The target is a ParA family protein from Deinococcus, possibly a single domain of it. The site is a patch of loops flanked by helices, where hydrophobic side chains lie beside several positively charged ones. The binder is an 88-residue minibinder. All effects on binding are estimated from modeled structures, and none has been tested experimentally.

Target sequence: MTLTTTVHSYAGGVAKSATARDLSAALALLGHRVLLIDADHQADLSVSLGVDIDEEFANADDSFGNTIGPAVLGTGVLPEARRVFGLDLIPSSVTLYNLEKELKADVSMVVGLRYALDEVRAAGKYDFIFIDTNPTLGDMATLALLAADRVLLPIPPNRKGMRAGSFIKSRVEKGHYKRLNPGLSVLPPVITQTPNTTLARQYMAEIESVFGTTLGVIKQRPGLYPSAMERATPVPHLDQGEGKAEVMALAEAFLKVTGERHGS

Starting binder sequence: SSVDEYDLMNLYDLVSGFKEKDEEKWEEVEKAYEKYKEAFDNGDEDALEKAKKFLEAAEDLLKGVDPEEAENANFLLEFLEEDVEEAQ

Predicted starting complex, target first:
């Protein structure tokens, strides 16, 4: 049985794509079959995994190429994923901006990714599907949330992160998303980009108060994360120290939370 | 305590989804945002005051929209209003 998780935040710069990348890679290292979908036209996730988005755009047969675009807008069939670092990736490109425009013009298409994933989930090829979406509150985020069983919130320990995370949680549990996707639930959040300050610790405590618990903490590591991006390599494949240990612990926590539901 | 240009742009985009609810008020939102954007791009001292005017116009339009439909826009509006107050 396949579990689909959307990694979502409102604010940019909260390590959303790095969290999606590193969690997916860690789960693959633990022997799980993982599909990772880049649903953000900025393509930070795809680039961080070595996709040359300029070459992908130049070689595309249409304006959407090998992205989710064609499946969402009409075909219902996802493109063939590419194999990277032991997981499968459906990349993004700048052309996915045209999908955002189409969704704005016809909001009924926001269910399209869910429908495209129905066949993938039925085939039983993957244990986990992760969707990395735009860090916005618009229709691309809705597209990804309607396709998911769980939402994972990377939350930096600051006011904006706390406020946005709490708002999204409310929308999923009580509001609009509850009605549209009643099977969607919020995972314990990941506290990201944690500096060692009193103010950050205060926000971390507030996050735990609102969510009850956290999935894990990913510390601010200025040497590691820029290097991972430059080398286009997930942290668990690059680092042999505390950074890898944090990401592997996050994967184990994810398995515990989702495996208990799966196995009960 | 600054007001994030990206957040203001995102509010503008969300509010644009309600253009057809009240085209006259949308025109006021559009004018206010353009004045903010020009002031911000030029580094003008009154960019913050123009941002405040944009938020007021957005609020005026959103009051006429079903709160459930406008929930995302109202969240961001409230967040930005707090940022403006802190920035003075």
């Amino acid at each position: 049985m396949t579990l689909t998780t959307t990694v979502h935040s409102y604010a940019g710069g909260v390590a959303k794509s790095a969290t999606a990348r590193d969690l997916s890679a860690a789960l693959a290292l633990l022997g799980h079959r993982v599909l990772l979908i880049d649903a953000d036209h900025q393509a930070d996730l795809s680039v961080s995994l070595g996709v040359d988005i300029d070459e992908e755009f130049a070689n595309a047969d249409d304006s959407f190429g090998n992205t989710i675009g064609p499946a969402v807008l009409g075909t219902g069939v996802l493109p063939e994923a590419r194999r990277v670092f032991g997981l499968d990736l459906i990349p993004s490109s700048v052309t996915l901006y045209n999908l955002e425009k189409e969704l704005k013009a016809d909001v009924s298409m926001v269910v399209g990714l869910r429908y495209a994933l129905d066949e993938v989930r039925a085939a039983g090829k993957y244990d986990f599907i992760f969707i990395d979406t735009n860090p916005t509150l618009g229709d691309m985020a809705t597209l990804a949330l309607l396709a998911a069983d769980r939402v994972l919130l990377p939350i930096p320990p600051n006011r904006k992160g706390m406020r946005a995370g709490s708002f999204i949680k409310s929308r999923v549990e009580k509001g609009h998303y509850k009605r549209l996707n009643p099977g969607l639930s919020v995972l314990p959040p990941v506290i990201t980009q944690t500096p060692n300050t009193t103010l950050a610790r205060q926000y971390m405590a507030e996050i735990e108060s609102v969510f009850g618990t956290t999935l894990g903490v990913i510390k601010q590591r200025p040497g590691l994360y820029p290097s991972a991006m430059e080398r286009a390599t997930p942290v668990p494949h690059l680092d042999q120290g505390e950074g890898k240990a944090e990401v592997m612990a996050l994967a184990e926590a994810f398995l515990k939370v989702t495996g208990e539901r799966h196995g009960s | 305590s600054s007001v994030d240009e990206y957040d203001l742009m995102n509010l503008y985009d969300l509010v644009s989804g309600f253009k057809e609810k009240d085209e006259e008020k949308w025109e006021e939102v559009e004018k206010a945002y353009e004045k903010y954007k020009e002031a911000f791009d030029n580094g003008d001292e009154d960019a913050l005051e123009k941002a405040k005017k944009f938020l007021e116009a957005a609020e005026d339009l959103l009051k006429g929209v079903d709160p459930e439909e406008a929930e995302n826009a109202n969240f961001l509006l409230e967040f930005l209003e707090e940022d403006v107050e802190e920035a003075q």

At the start, the binder's helix 1 reaches target Tyr10, Lys104 and Leu137. Its helix 4 lays Phe75 and Phe79 against the target, with acidic neighbors pairing with target Arg159, Arg163 and Arg171. Each trial is compared with the working design, the best one so far.

## Trial 1

D7S/E78A gives a predicted loss and is set aside. Binder Asp7 lies against target Tyr10, hydrogen-bonds to it and forms a salt bridge with target Lys160. The shorter serine holds no steady contact, although binder Asp83 picks up Lys160. Position 78 only grazes target Arg163 either way, so position 7 is the likelier cause.

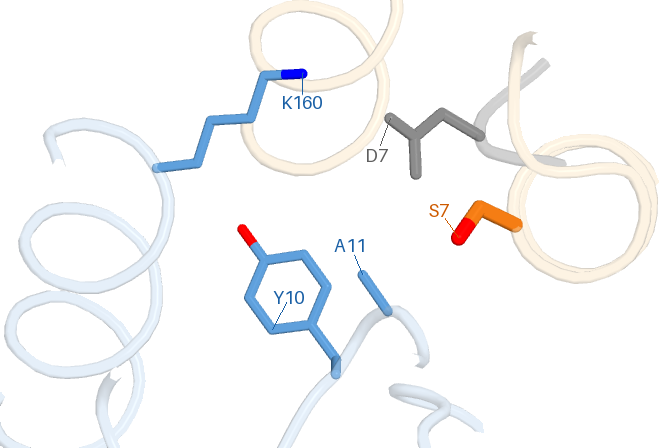
D7S near target Tyr10, Ala11 and Lys160, with the old side chain gray, the new one orange and target residues blue. These views use one predicted model apiece and draw its polar contacts as dashes; the text follows the consensus of the predictions, so the two can differ.

## Trial 2

N10L/F79D is computed to be unfavorable and is dropped. Binder Leu10 replaces a hydrogen bond to target Tyr10 with packing against Tyr10 and Thr136. Binder Phe79 covers target Arg159, Lys160 and Arg163, whereas aspartate makes salt bridges with the arginines and a hydrogen bond to Tyr10. Arginine and lysine have long nonpolar stems, and covering them may be worth more here than pairing their charges.

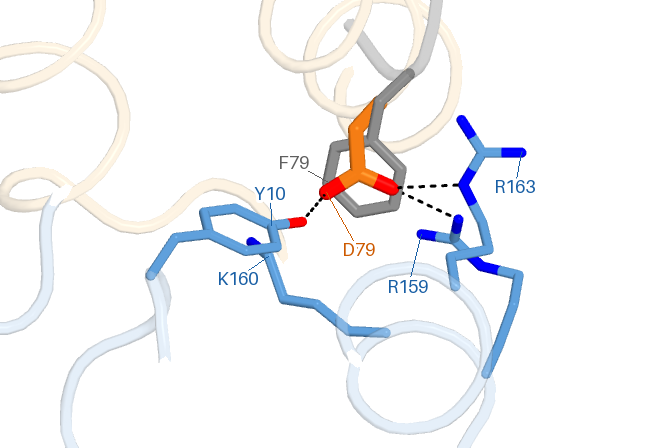
F79D beside target Tyr10, Arg159, Lys160 and Arg163.

## Trial 3

With E71Y/F75L, the binder is much less likely to bind, by the model, so neither change stays. Binder Glu71 touches target Phe167 and pairs with Arg171, while binder Phe75 nestles among target Leu137, Arg163, Ala164 and Phe167. The variant cannot be placed reliably on the target, leaving no new contacts to explain the result.

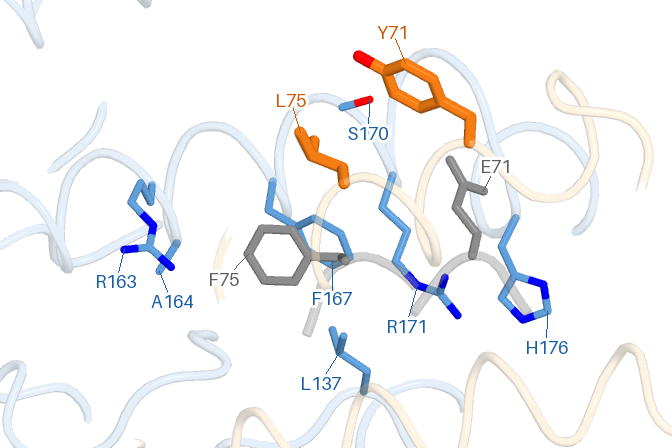
F75L and E71Y with target Leu137, Arg163, Phe167 and Arg171.

## Trial 4

D13E/E78Y/F79I brings a large predicted loss and is discarded. Before the changes, binder Asp13 has a backbone hydrogen bond with target Lys104, Glu78 skims target Arg163, and Phe79 covers the basic patch around target Lys160. Afterward, no trustworthy binding arrangement emerges. Losing the flat ring at 79 could contribute, but the three changes cannot be separated.

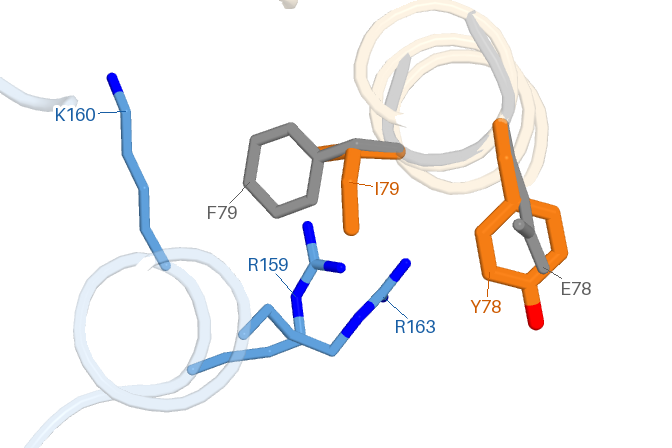
F79I and E78Y laid onto the earlier design's pose, near target Arg159, Lys160 and Arg163.

## Trial 5

D7Q/L76A is predicted to be beneficial and becomes the working design. Binder Gln7 gives up aspartate's hydrogen bond and salt bridge but still rests against target Tyr10, as does the smaller Ala76. Binder Tyr6 gains hydrogen bonds to target His41 and Asn134, while binder Asp13 and Ser16 lose theirs to target Lys104. Less bulk beside Tyr10 may let the binder settle differently, though neither change is tested alone.

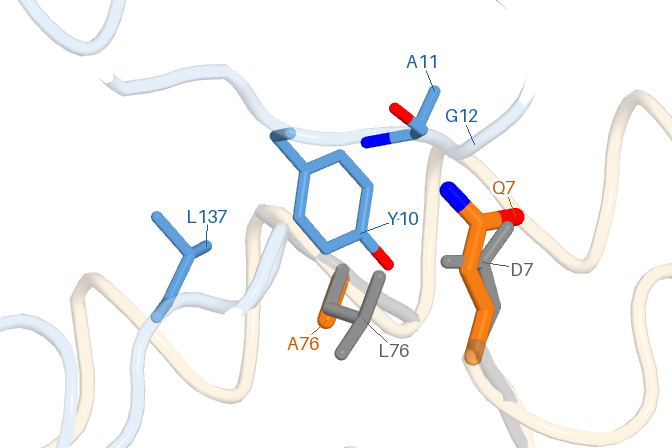
D7Q and L76A near target Tyr10 and Leu137, with the old binder laid onto the new pose.

## Trial 6

N10F/A76V/F79L is computed to be strongly unfavorable and is not kept. Binder Asn10 by now hydrogen-bonds to the backbone of target Leu137; phenylalanine spreads over that loop but cannot supply the bond. Binder Val76 still touches target Tyr10, and Leu79 trades target Lys160 for Arg163. Binder Tyr6 loses target His41 and Asn134, suggesting that the extra bulk at 10 and 76 unseats helix 1.

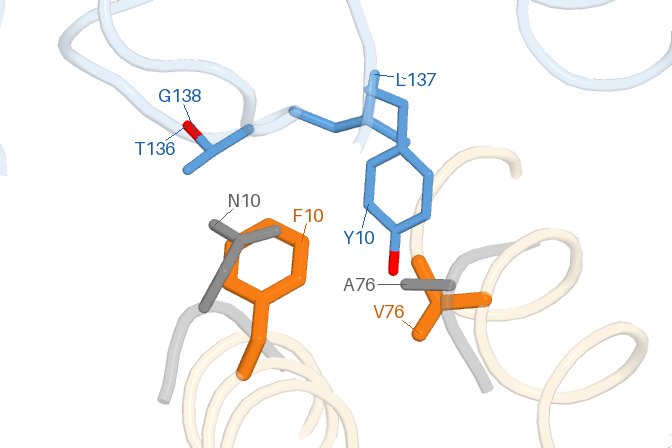
N10F and A76V with target Tyr10, Thr136, Leu137 and Gly138.

## Trial 7

E71W/E82W leads to a predicted loss, and the working design stands. Binder Trp71 lies against target Phe167, Arg171 and His176, and Trp82 against target Arg159, Lys160 and Arg163. Both rings find surface to cover, but the glutamates' salt bridges disappear, as do some polar contacts on helix 1. Packing apparently does not repay those losses.

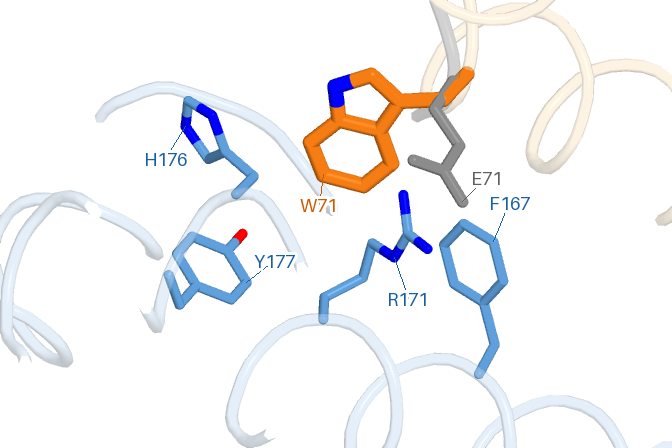
E71W beside target Phe167, Arg171, His176 and Tyr177.

## Trial 8

D4A/E82D is predicted to be deleterious and is left behind. Binder Asp4 only brushes target Gly12, and alanine makes no lasting contact. Binder Asp82 keeps glutamate's salt bridges to target Arg159 and Arg163. Binder Tyr6 loses its hydrogen bond to target His41, but these small differences do not clearly explain the outcome.

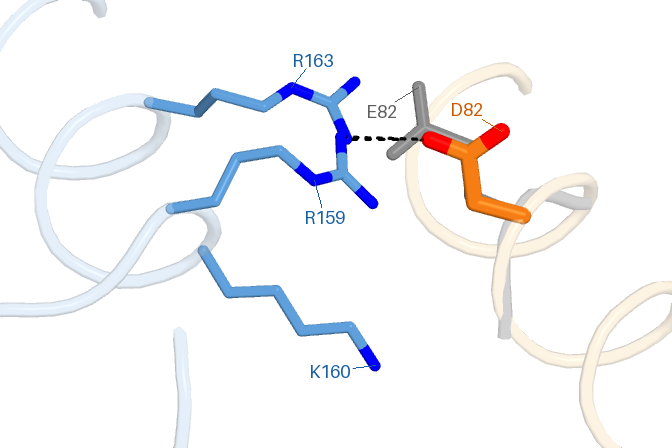
E82D facing target Arg159, Lys160 and Arg163.

## Trial 9

E78I/E86M makes the binder less likely to bind, by the model, and is not adopted. Position 78 remains at the fringe of target Arg163. Binder Glu86 has a salt bridge with target Arg159, which uncharged methionine replaces with nothing steady. Removing acids beside this positive patch is a plausible cost.

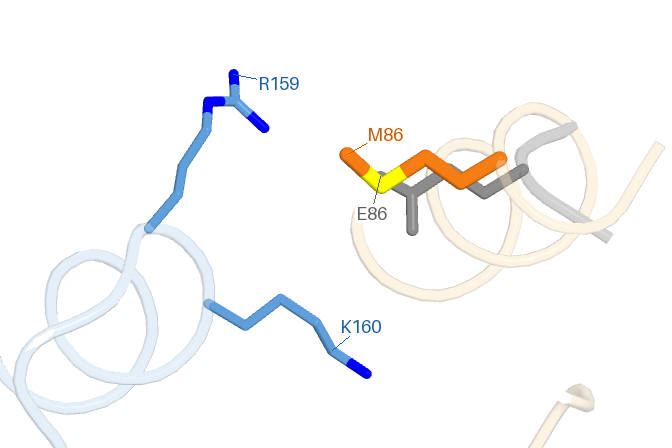
E86M near target Arg159 and Lys160.

## Trial 10

E71Q/F75D is predicted to be neutral, so the working design stays. Binder Gln71 leaves target Phe167 and Arg171 to hydrogen-bond with His176 and Arg179. Binder Asp75 abandons phenylalanine's broad packing and takes over the Arg171 salt bridge. The binder shifts, bringing its Phe79 against target Arg163 and Ala164 and taking its Tyr6 off target His41 and Asn134. The new arrangement seems to compensate for the missing ring.

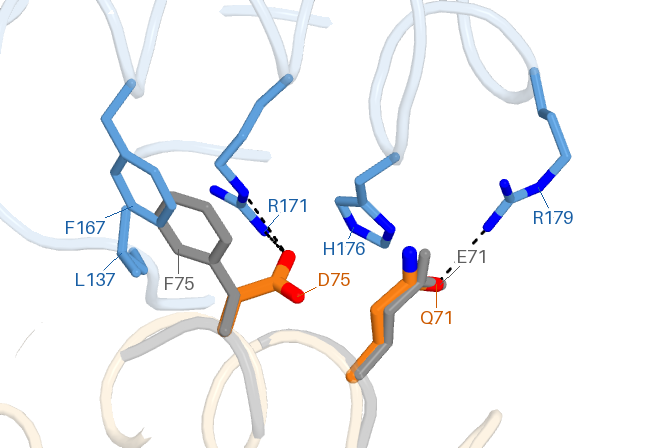
F75D and E71Q near target Phe167, Arg171, His176 and Arg179, with the old binder laid onto the new pose.

## Trial 11

For E68G/A76S, the predicted effect is negligible, and neither change is carried forward. Binder Gly68 forfeits a salt bridge with target Arg179, while Ser76 stays against target Tyr10 and adds a hydrogen bond to it. Gains and losses may cancel, and a small polar side chain appears to fit at 76.

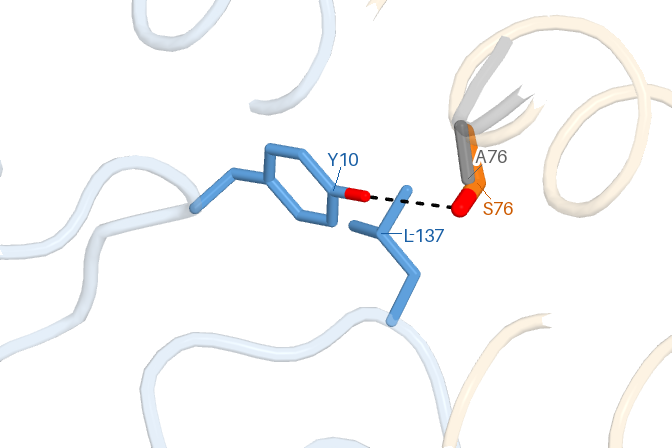
A76S beside target Tyr10 and Leu137.

## Trial 12

A large predicted loss follows L14V/E71P, which is discarded. Binder Leu14 rests against target Leu137, but the shorter valine hardly reaches it. Binder Pro71 still touches target Arg171, without the salt bridge or the contact with Phe167. Proline also lacks the backbone hydrogen that helices use for bonding, so it may disturb helix 4.

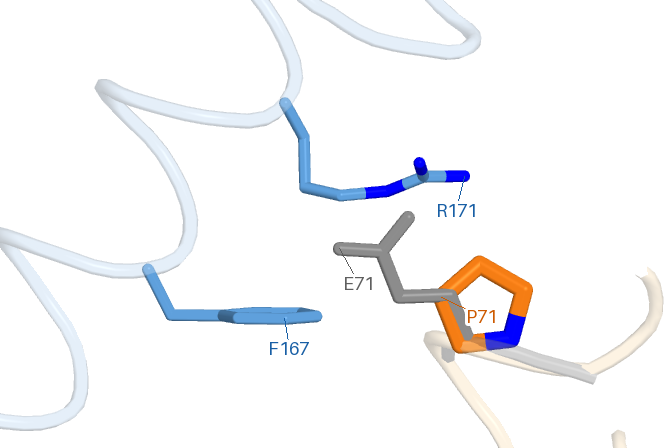
E71P with target Phe167 and Arg171.

## Trial 13

D13N/E78D yields a predicted gain and is taken into the working design. Binder Asn13 lies against target Lys104 in place of aspartate's salt bridge, while Asp78 forms a salt bridge with target Arg163, which glutamate only skimmed. Binder Glu5 and Tyr6 now engage target Tyr97, as Tyr6 gives up contacts with target His41, Pro135 and Thr136. Either change could help, the first perhaps by removing a negative charge near target Glu100.

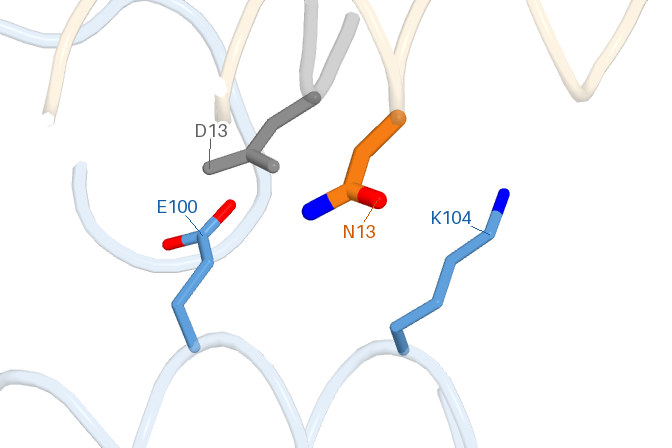
D13N with target Glu100 and Lys104.

## Trial 14

M9F/S16D is computed to make little difference and is not retained. Binder Phe9 meets target Tyr97 and Glu100, just as methionine does. Binder Asp16 turns a hydrogen bond with target Lys104 into a salt bridge. Both keep their partners, which may explain the even result, although hydrogen bonds and packing rearrange nearby.

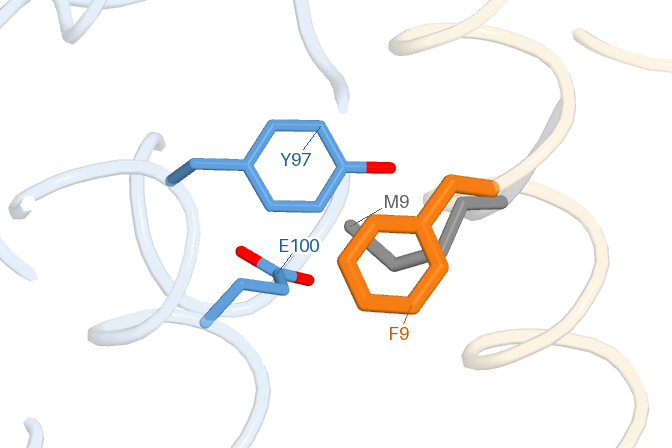
M9F against target Tyr97 and Glu100.

## Trial 15

N13Q/E86H is computed to be unfavorable, leaving the working design in place. Binder Gln13 has a backbone hydrogen bond with target Lys104 instead of asparagine's packing. Binder His86 loses the salt bridge that glutamate now makes with target Lys160. Binder Glu5 and Tyr6 also come away from target Tyr97, so the cost could arise on either helix.

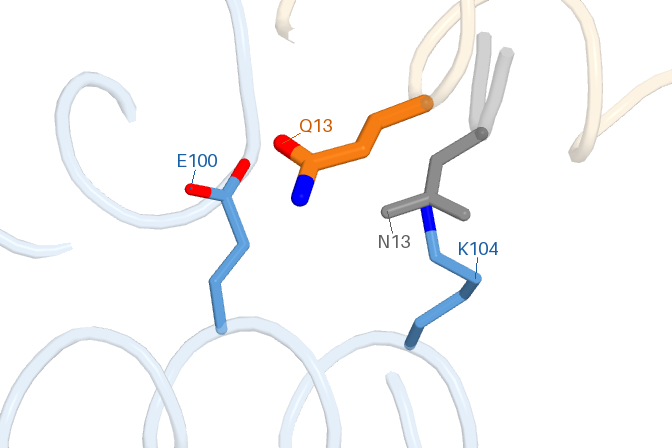
N13Q near target Glu100 and Lys104.

## Trial 16

N13D/K37A is predicted to be deleterious and is dropped. Binder Asp13 regains its salt bridge with target Lys104 but sits close to the like charge of target Glu100. Binder Ala37 loses only a glancing contact with target Tyr97, though binder Glu5 and Tyr6 again leave that ring. Together with trial 13, this suggests that neutral asparagine suits the mixed charges here better than aspartate.

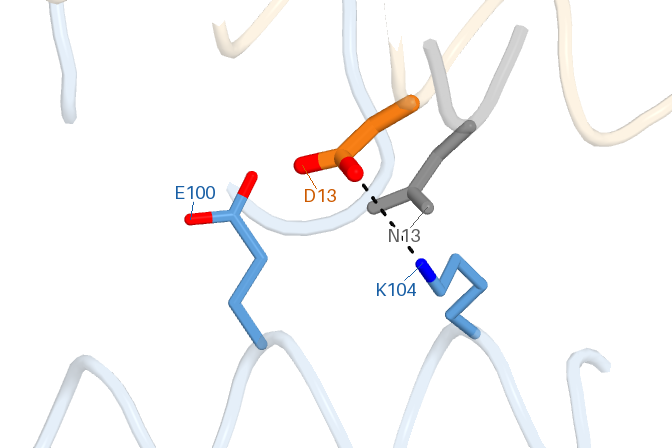
N13D with target Glu100 and Lys104.

## Trial 17

With N10D/L11F/N72V, the binder is more likely to bind, by the model, and all three changes are kept. Binder Asp10 exchanges a hydrogen bond to target Thr136 for bonds to the backbone of Leu137 and Gly138, which may outweigh its closeness to target Glu100. Binder Val72 sheds asparagine's hydrogen bonds but stays against target Leu137 and Arg171. Position 11 has no steady target contact before or after, while neighboring Leu14 gains packing against target Leu137 and Gly138. No single change can be credited.

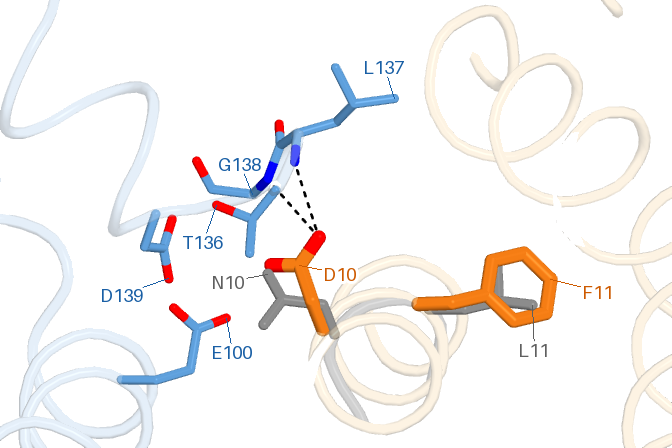
N10D and L11F near target Glu100, Thr136, Leu137 and Gly138.

## What the predictions favor

The best design carries D7Q/N10D/L11F/D13N/N72V/L76A/E78D. It shows a large predicted gain over the start, and its interface is modeled with confidence.

Final binder sequence: SSVDEYQLMDFYNLVSGFKEKDEEKWEEVEKAYEKYKEAFDNGDEDALEKAKKFLEAAEDLLKGVDPEEAEVANFALDFLEEDVEEAQ

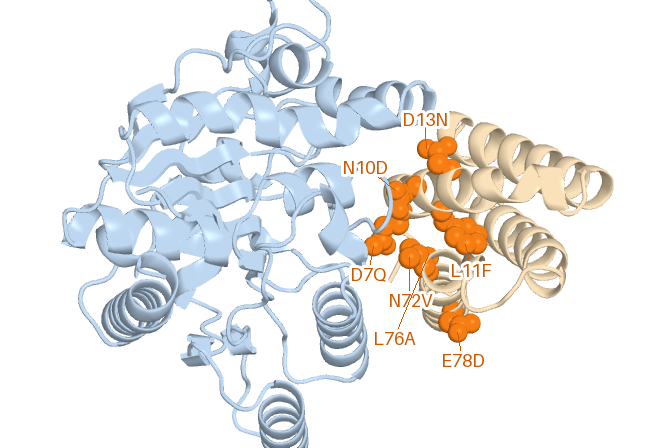
The final complex, with the target pale blue, the binder pale orange and side chains that differ from the start as orange spheres.

Because changes were always tried together, preferences at single positions are inferences. The predictions favor a hydrophobic center, with binder Leu14, Val72 and Phe75 around target Leu137, and an aromatic Phe79 against target Tyr10 and Lys160. Beside Tyr10, they favor a small residue at binder position 76 and one long enough to keep contact at 7, such as glutamine.

Along helix 1, the favored design covers target Tyr97 with Glu5, Tyr6 and Met9. It places a compact hydrogen-bond acceptor at 10, facing the backbone of target Leu137 and Gly138, and neutral asparagine at 13, beside target Lys104. Along helix 4, it keeps acids at 71, 82, 83 and 86, opposite target Arg171, Arg159, Arg163 and Lys160.

The predictions argue against large hydrophobic residues at binder position 10, shortening Leu14, replacing Phe79, putting aromatics or proline at 71, and removing the acids at 82 and 86. A new salt bridge is no guarantee of a predicted gain, since its value appears to depend on the packing it replaces and the charges around it.